The target is an RNA-binding protein from Clostridia, or possibly one domain of it: MEKRIMVGQIVKSKSGRDQGRYFLVSRISPEQKSVFLVDGDKRLLNNPKKKNLCHVQVTKMIAREIAEKIQKGVAPCDQEIKRYLKESKVD

The starting binder is an antibody Fv with chains VH and VL: VH: QVQLVQSGAEVKKPGASVKVSCKASGYNFTGYSMNWMRQAPGQGLEWMGWILDILNWDTYADKFQGRVTFTLDTSISTAYMELSRLRSDDTAVYYCAREVFTDSGEKTDYWGQGTLVTVSS VL: DVVMTQSPLSLPVTLGQPASISCRSSQSELDDFSFNTLHWYLQKPGQSPQLLIYLVSKRASGVPDRFSGSGSGTDFTLKISRVEAEDVGVYYCMQIDLARRTFGQGTKLEIK

A model of the two together, with the target as the first chain:
């Protein structure tokens, strides 16, 4: 998967204690080699998990409404992130 | 009424740092990003980056990475931009701005009045 | 990063005549985040910039209806149906991509 990663994109962890779990990308590092991951439950917006891109599997799913808020500089809430992951059956 | 009021003009020497403040009023300060732009004399607008408190996200345009730091003091609704290792080509008017928030039906943005920073030897 | 290219950079216009400013994005593959986040700003002489058009075509508060925006994909246009003396200034387009903002170079509109 050679496509650039986007804020609001859903990824699956490939390593560590979180292996196999899905997250929303809340932030991308300036060099675009690391991502900040949240799930609205254990990994909240104010304490995301930072991972190198080589440790995540990028999915085609994008949380469009949440991504648009972040892009516009408007803070989403953790509850809508948790709900998105649950309703998309990737919790 | 939304208002952004910036600190006064500064004169600095090359190699120094400058810290510009931007005091906000009239809206929920922590729920919106604060953007910083600059404009060199006779030149166009240039985005420097933004800070969004609830995401712990301070992001910077590549050109400024490593030299600029954004901070907030939410107790007084004030944003700060600090630019280090100043050069003469950092002479510019610096602006803070809160962009339009369309989800609430807002139809405008808000900019500070600008802060002239002059870097001269 | 996205590069925004404005044309023309200098636009002398006779009072009462129409004016048109184009803005082209280097973003060749459209994604949902970049599509609807193109804004136009006017900086009048001696003033801070002010929002003129947001989300491609929506006029900001207090902006006369002689201003209109259009476009899709990578190509966007700002039109003034009848230029007035108060329209003098520098016009900027700005696009948001991956939460990063990029301004065009600016178009200086002057009355000839």
């Amino acid at each position: 998967m050679e496509k650039r990663i986007m804020v609001g994109q859903i990824v699956k962890s490939k390593s560590g204690r979180d292996q196999g779990r899905y997250f929303l990308v809340s932030r991308i590092s300036p060099e675009q080699k690391s991502v900040f991951l949240v799930d609205g439950d254990k990994r909240l917006l104010n304490n995301p998990k930072k991972k190198n891109l080589c440790h995540v599997q990028v999915t085609k799913m994008i949380a469009r409404e949440i991504a648009e808020k972040i892009q516009k500089g408007v803070a989403p809430c953790d509850q809508e992130i948790k709900r998105y992951l649950k309703e998309s059956k990737v919790d | 009424q939304v208002q952004l009021v910036q600190s006064g003009a500064e004169v600095k020497k090359p190699g120094a740092s400058v810290k510009v403040s931007c005091k906000a009023s009239g809206y929920n300060f922590t729920g919106y990003s604060m953007n910083w732009m600059r404009q060199a004399p006779g030149q166009g607008l240039e985005w420097m980056g933004w800070i969004l408190d609830i995401l712990n996200w301070d992001t910077y345009a590549d050109k400024f990475q490593g030299r600029v730091t954004f901070t907030l003091d939410t107790s007084i609704s004030t944003a700060y931009m600090e630019l280090s290792r100043l050069r003469s080509d950092d002479t510019a008017v610096y602006y803070c701005a809160r962009e339009v928030f369309t989800d609430s039906g807002e139809k405008t943005d808000y900019w500070g009045q600008g802060t002239l920073v002059t870097v001269s030897s | 990063d996205v590069v925004m290219t404005q044309s023309p950079l200098s636009l002398p216009v006779t009072l009462g005549q129409p004016a048109s400013i184009s803005c082209r994005s280097s973003q060749s593959e459209l994604d949902d985040f970049s599509f609807n986040t193109l804004h136009w700003y006017l900086q009048k002489p001696g003033q801070s910039p002010q929002l003129l058009i947001y989300l491609v075509s929506k006029r900001a508060s207090g902006v006369p209806d002689r201003f209109s925006g259009s476009g899709s994909g990578t190509d966007f246009t700002l039109k003034i149906s009848r230029v007035e003396a108060e329209d003098v200034g520098v016009y900027y387009c700005m696009q948001i991509d991956l939460a990063r903002r990029t301004f065009g170079q600016g178009t200086k509109l002057e009355i000839k």

The site centres on a helical stretch of the target carrying Ile70, Gln71 and Lys72, and the loop that follows through Gly73, Val74 and Ala75. Around these lie the segment from Arg4 to Val7, a strand bearing Arg27, and a loop with Leu45 and Asn46. Binder residues always carry VH or VL, and all others are the target's. Numbering is sequential along each chain.

Each step is compared with the template, the best design so far. Every structure, and every gain, loss or tie, is a computational estimate rather than a measurement.

Step 1 puts glutamine in place of VL Leu98, which rests against Arg4 and Met6. The prediction flags a possible gain in affinity, and this variant becomes the template. The glutamine still touches Met6 and hydrogen-bonds to the backbone of Ile5 and Val7. A greasy side chain is probably a poorer neighbour for this exposed backbone than an amide is.

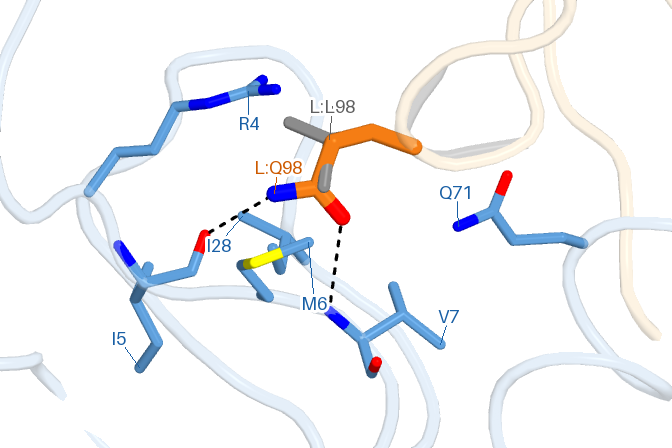
Glutamine (orange) in place of VL Leu98 (gray), with target residues in blue, including Arg4, Ile5, Met6 and Val7. Only one of the repeated predictions is pictured each time, with dashes for its possible hydrogen bonds; some don't hold up in repeat predictions, and the text doesn't count them.

Step 2 tries arginine in place of VH Glu99, which only grazes Lys72. In this variant, the binder's predicted hold on the target is weaker. The arginine finds no lasting partner, and its positive charge may be unwelcome so near the lysine.

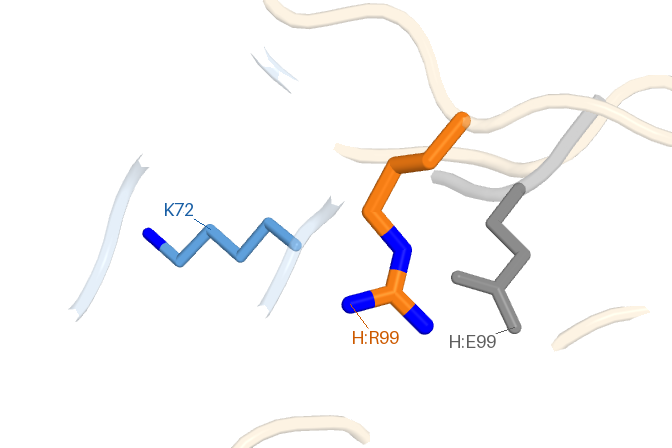
Arginine in place of VH Glu99, shown with Lys72.

Step 3 places tyrosine at VL Gln98, the residue that touches Met6 and bonds to the Ile5 and Val7 backbone. As far as modelled binding goes, the substitution is detrimental. Tyrosine lies against Arg4 and Met6, much as leucine does, and the backbone bonds are gone. A large, mostly nonpolar group again seems a poor match here.

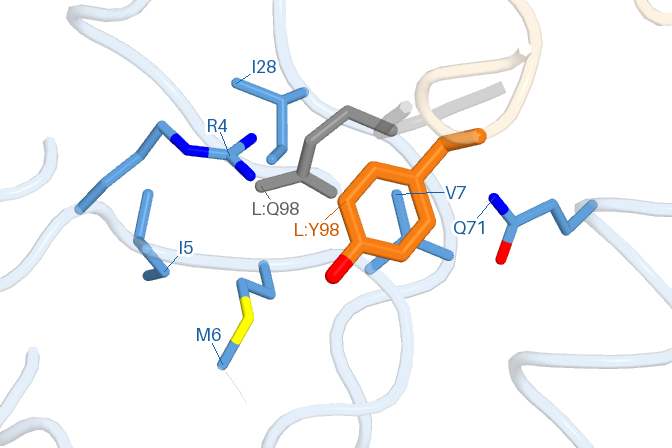
Tyrosine in place of VL Gln98, with the segment from Arg4 to Val7.

Step 4 combines glycine in place of VH Leu52, leucine in place of VH Trp57, arginine in place of VL Ser34 and leucine in place of VL Asp97. In the template, VH Leu52 touches Ala75, VH Trp57 covers Arg27 and Ile70, VL Ser34 brushes Arg64, and VL Asp97 forms a salt bridge with Arg4. Computed binding is greatly weakened, and the binder cannot be reliably placed on the target. Lost nonpolar surface, a lost salt bridge and repulsion near Arg64 could all contribute, but their effects cannot be separated.

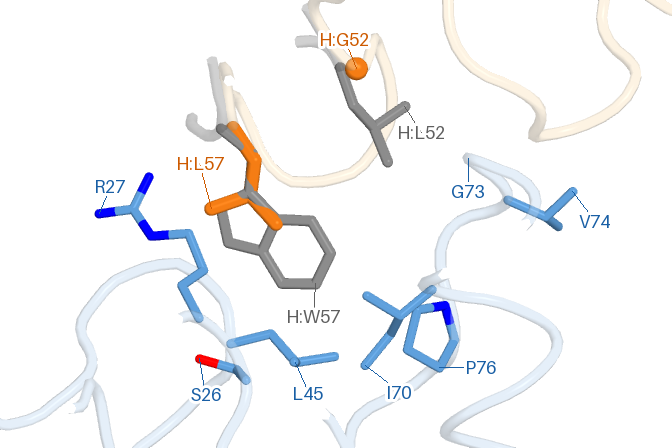
Leucine in place of VH Trp57 and glycine in place of VH Leu52, laid onto the template's pose with Arg27, Leu45, Ile70 and Gly73.

Step 5 brings threonine in place of VH Ser33, serine in place of VH Leu52, and tryptophan in place of both VL Leu55 and VL Arg101. The old residues, respectively, pair backbone to backbone with Gly73, touch Ala75, graze Lys72 and bond to the Gln71 backbone. Once these substitutions are introduced, the Fv is predicted to become a far weaker binder, with no dependable binding geometry. The bulky rings may crowd the helix end, though no single substitution can be blamed.

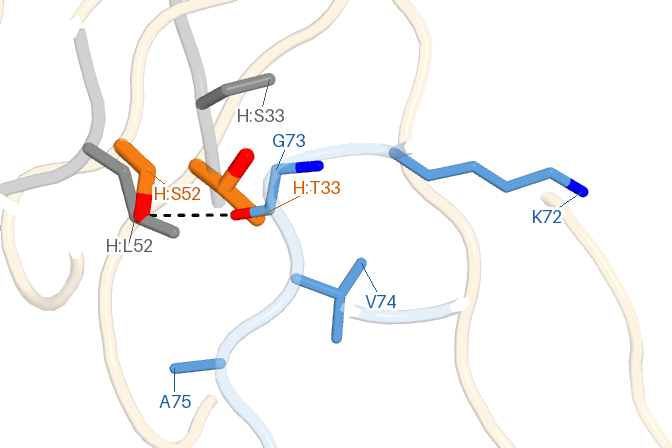
Threonine in place of VH Ser33 and serine in place of VH Leu52, with Lys72 through Ala75.

Step 6 puts serine in place of VL Ile96, which leans on Gln71. The prediction flags a possible large loss of affinity and leaves the binder's position uncertain. Serine is small and polar, so it probably cannot supply the packing that isoleucine gives Gln71 or the neighbouring binder loops.

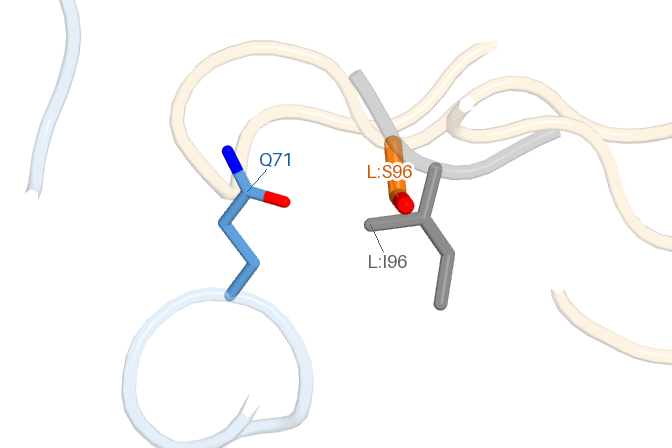
Serine in place of VL Ile96, shown with Gln71.

Step 7 tests valine in place of VH Trp50, phenylalanine in place of VH Ile54, glutamine in place of VH Asp58 and phenylalanine in place of VL Gln98. VH Trp50 and VH Asp58 lightly touch Ile70 and Arg27 respectively, VH Ile54 meets Ala75, and VL Gln98 bonds to the Ile5 and Val7 backbone. The variant's modelled hold is much weaker, and no trustworthy complex emerges. Phenylalanine at VL 98 may share tyrosine's drawback, but the accompanying substitutions obscure its role.

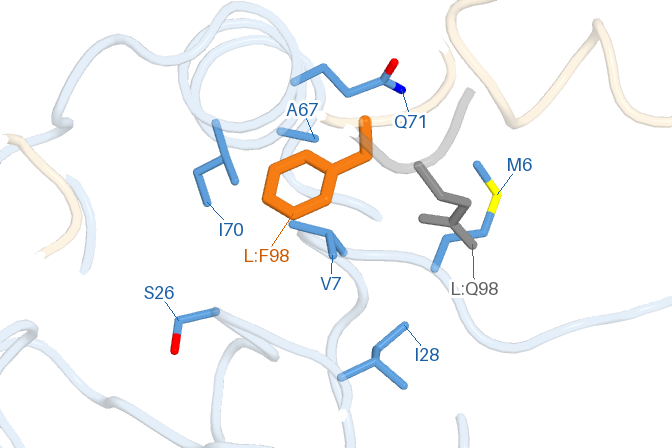
Phenylalanine in place of VL Gln98, laid onto the template's pose with Met6, Val7, Ile28 and Gln71.

Step 8 has serine in place of VL Arg101, whose side chain hydrogen-bonds to the Gln71 backbone. For predicted binding, this is severely detrimental, and the model settles on no clear arrangement. Carbonyls at the end of a helix often lack partners within it, and arginine is a long, positively charged donor. Serine is probably too short to take over.

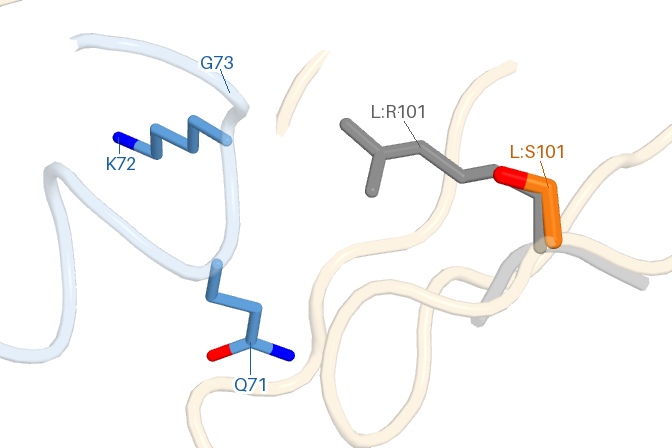
Serine in place of VL Arg101, with Gln71, Lys72 and Gly73.

Step 9 puts glycine in place of the same VL Arg101, the partner of the Gln71 backbone. Computed binding falls far below the template's, again without a reliable placement. Since glycine fares like serine, the likely cause is the missing arginine rather than anything serine adds.

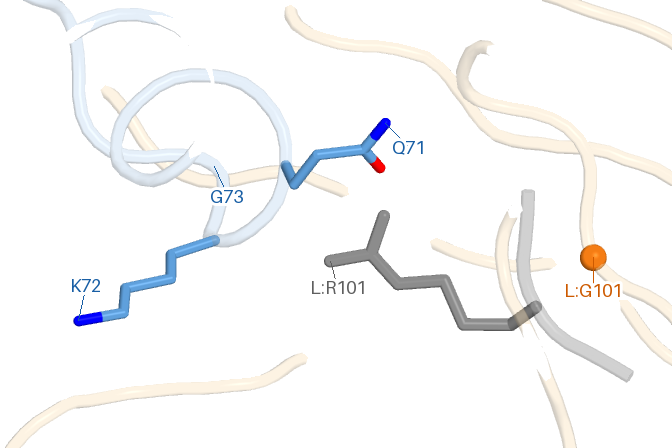
Glycine in place of VL Arg101, with Gln71, Lys72 and Gly73.

Step 10 introduces phenylalanine in place of VH Leu52, glutamate in place of VH Trp57, leucine in place of VH Glu99 and aspartate in place of VH Thr102. Beforehand, VH Leu52 touches Ala75, VH Trp57 lies on Arg27 and Ile70, and the other two skim Lys72. With these substitutions, the Fv is expected to become a tighter binder, and all four pass into the template.

VH Phe52 spreads across Ile70, Gly73, Val74 and Ala75. VH Glu57 touches Arg27, VH Leu99 still skims Lys72, and VH Asp102 has no persistent contact. Elsewhere, VH Val100 meets Val74, and VL Arg101 adds a bond to the Lys72 backbone. The ring's broader coverage is a plausible source of the gain, although this step does not isolate it.

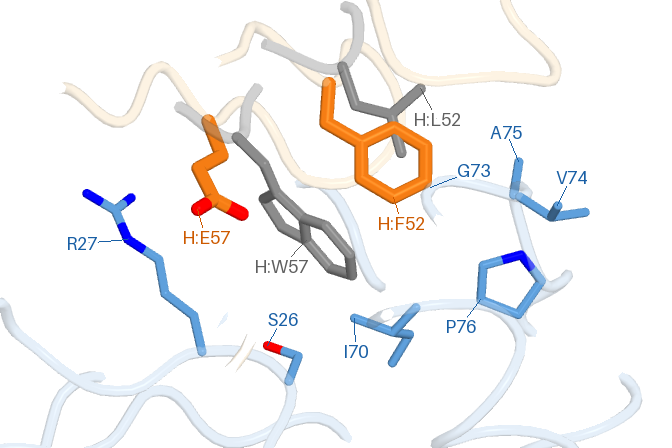
Phenylalanine in place of VH Leu52 and glutamate in place of VH Trp57, with Arg27, Ile70 and Gly73 through Pro76.

Step 11 tries glycine in place of VL Gln98, which now touches Met6 and bonds to the Val7 backbone. The prediction suggests little or no change in affinity, so the template keeps glutamine. Glycine only brushes Gln71, and VL Arg101 loses its bond to Lys72. These contacts do not explain the tie, but it hints that avoiding nonpolar bulk at VL 98 matters more than glutamine's hydrogen bonds.

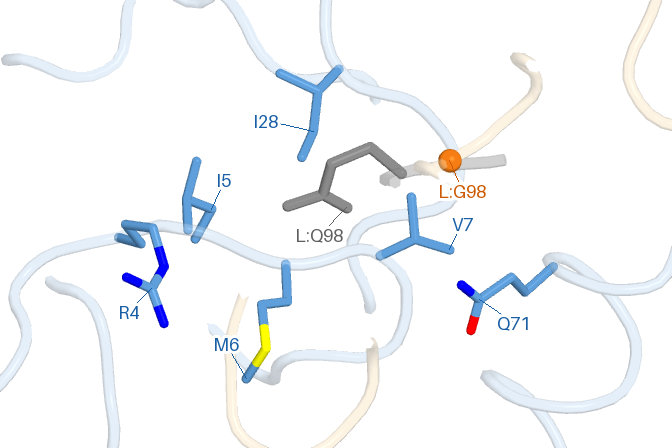
Glycine in place of VL Gln98, with Met6, Val7 and Gln71.

Step 12 puts tyrosine in place of VH Ile54, which sits against Leu45 and Ala75 and shares a backbone hydrogen bond with Asn46. In this variant, the binder's computed hold is weaker. Tyrosine keeps the packing but loses the Asn46 bond, while VL Asp32 parts from Arg64 and VL Phe35 from Glu68. The larger ring may shift the whole Fv, which would account for losses on the other chain.

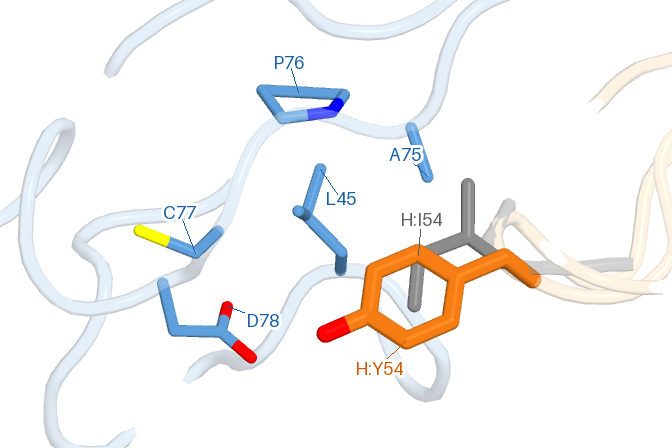
Tyrosine in place of VH Ile54, with Leu45, Ala75 and Pro76.

Step 13 has glutamine in place of VH Phe52, the ring covering Ile70 and Gly73 through Ala75. As far as predicted binding goes, this is detrimental. Glutamine makes only glancing contact with Gly73 and Ala75, and a new contact between VL Phe33 and Lys60 does not make up the difference. This single substitution supports the idea that the patch prefers a broad hydrophobic face.

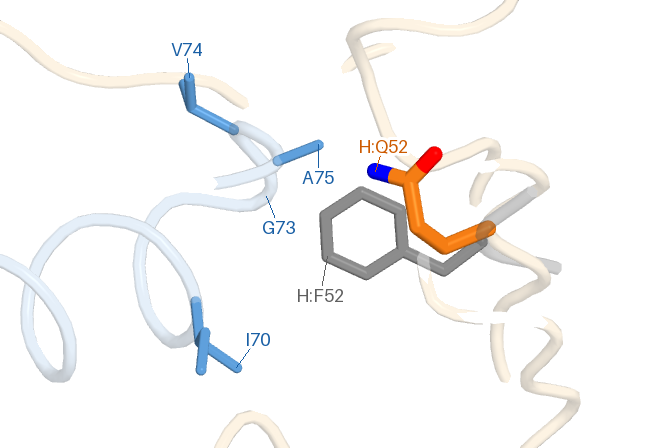
Glutamine in place of VH Phe52, with Ile70, Gly73, Val74 and Ala75.

Step 14 tests glutamine in place of VH Gly31, which hydrogen-bonds to Ala75 backbone to backbone. Modelled binding is about unchanged, and the template retains glycine. The bond survives, presumably because it needs no particular side chain. VH Phe52 loses touch with Ile70 at no evident cost.

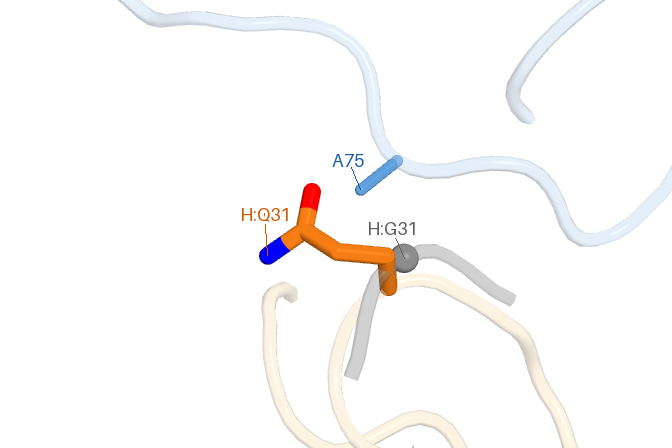
Glutamine in place of VH Gly31, shown with Ala75.

Step 15 combines aspartate in place of VH Phe52, glycine in place of both VH Leu55 and VL Gln98, and serine in place of VL Arg101. In that order, the old residues engage Ile70 and the Gly73 loop, Leu45, Met6 and Val7, and the backbone of Gln71 and Lys72. Once all four are introduced, the Fv is predicted to become a much weaker binder, with no convincing orientation. Serine at VL 101 is very costly alone in step 8, and a charge facing the nonpolar loop probably adds to the damage.

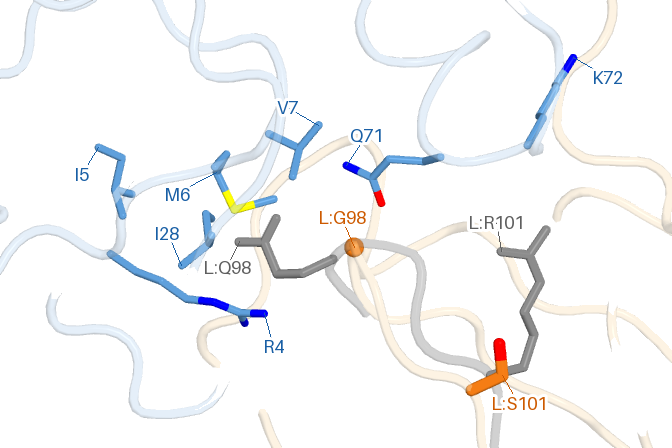
Glycine in place of VL Gln98 and serine in place of VL Arg101, laid onto the template's pose with Met6, Val7, Gln71 and Lys72.

Step 16 puts threonine in place of VL Arg101, which bonds to the Gln71 and Lys72 backbone. The prediction flags a possible loss of affinity. Threonine makes no stable contact, and VH Phe52 slips off Ile70. Short reach again seems responsible. The drop is milder than in steps 8 and 9, but the template differs, so threonine is not necessarily a better replacement than serine or glycine.

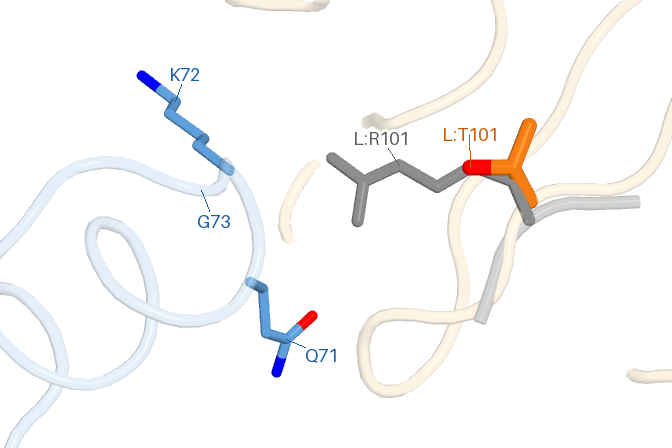
Threonine in place of VL Arg101, with Gln71, Lys72 and Gly73.

Step 17 tries tryptophan, the starting residue, in place of VH Glu57, which rests against Arg27. The binder's predicted hold is stronger, and the substitution is kept. Tryptophan also lies against Arg27, and VH Leu55 gains contact with Ile70. An aromatic face may suit the flat, charged end of this arginine better than a glutamate that forms no salt bridge. Step 10 may therefore have gained despite its glutamate.

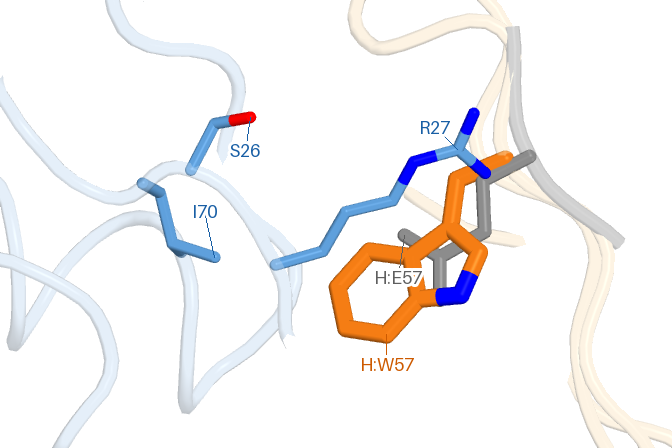
Tryptophan in place of VH Glu57, with Ser26, Arg27 and Ile70.

The step 17 variant ranks highest in the series, with predicted binding far better than the start's and a confidently modelled interface. It differs from the start by VH Phe52, VH Leu99, VH Asp102 and VL Gln98.

Its sequence is: VH: QVQLVQSGAEVKKPGASVKVSCKASGYNFTGYSMNWMRQAPGQGLEWMGWIFDILNWDTYADKFQGRVTFTLDTSISTAYMELSRLRSDDTAVYYCARLVFDDSGEKTDYWGQGTLVTVSS VL: DVVMTQSPLSLPVTLGQPASISCRSSQSELDDFSFNTLHWYLQKPGQSPQLLIYLVSKRASGVPDRFSGSGSGTDFTLKISRVEAEDVGVYYCMQIDQARRTFGQGTKLEIK

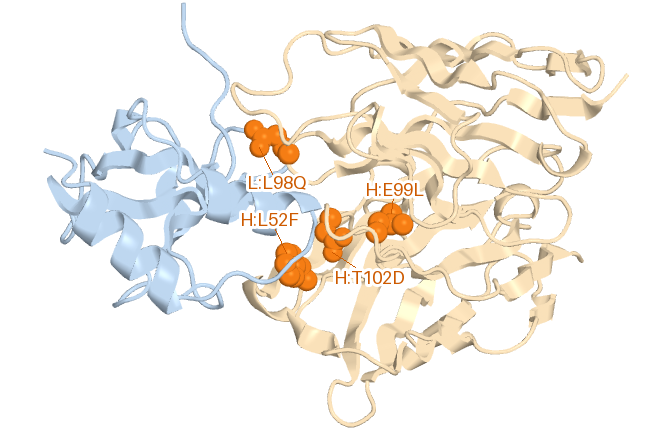
The whole final complex, with the target pale blue, the binder pale orange and the side chains that differ from the start as orange spheres.

For this target, the predictions favor a binder that grips the helix end and the loop beyond it. That means arginine at VL 101 to reach the Gln71 and Lys72 backbone, a hydrophobic side chain such as isoleucine at VL 96, phenylalanine at VH 52 across Ile70 and the loop, and tryptophan at VH 57 against Arg27. At VL 98, glutamine suits the exposed backbone, though glycine does about as well. Backbone bonds from VH 31 and VH 33 and the salt bridge from VL Asp97 to Arg4 also persist in the model, although their individual worth is untested.

The predictions disfavor short side chains at VL 101, serine at VL 96, leucine or tyrosine at VL 98, a polar residue such as glutamine at VH 52, tyrosine's bulk at VH 54, and arginine at VH 99 near Lys72.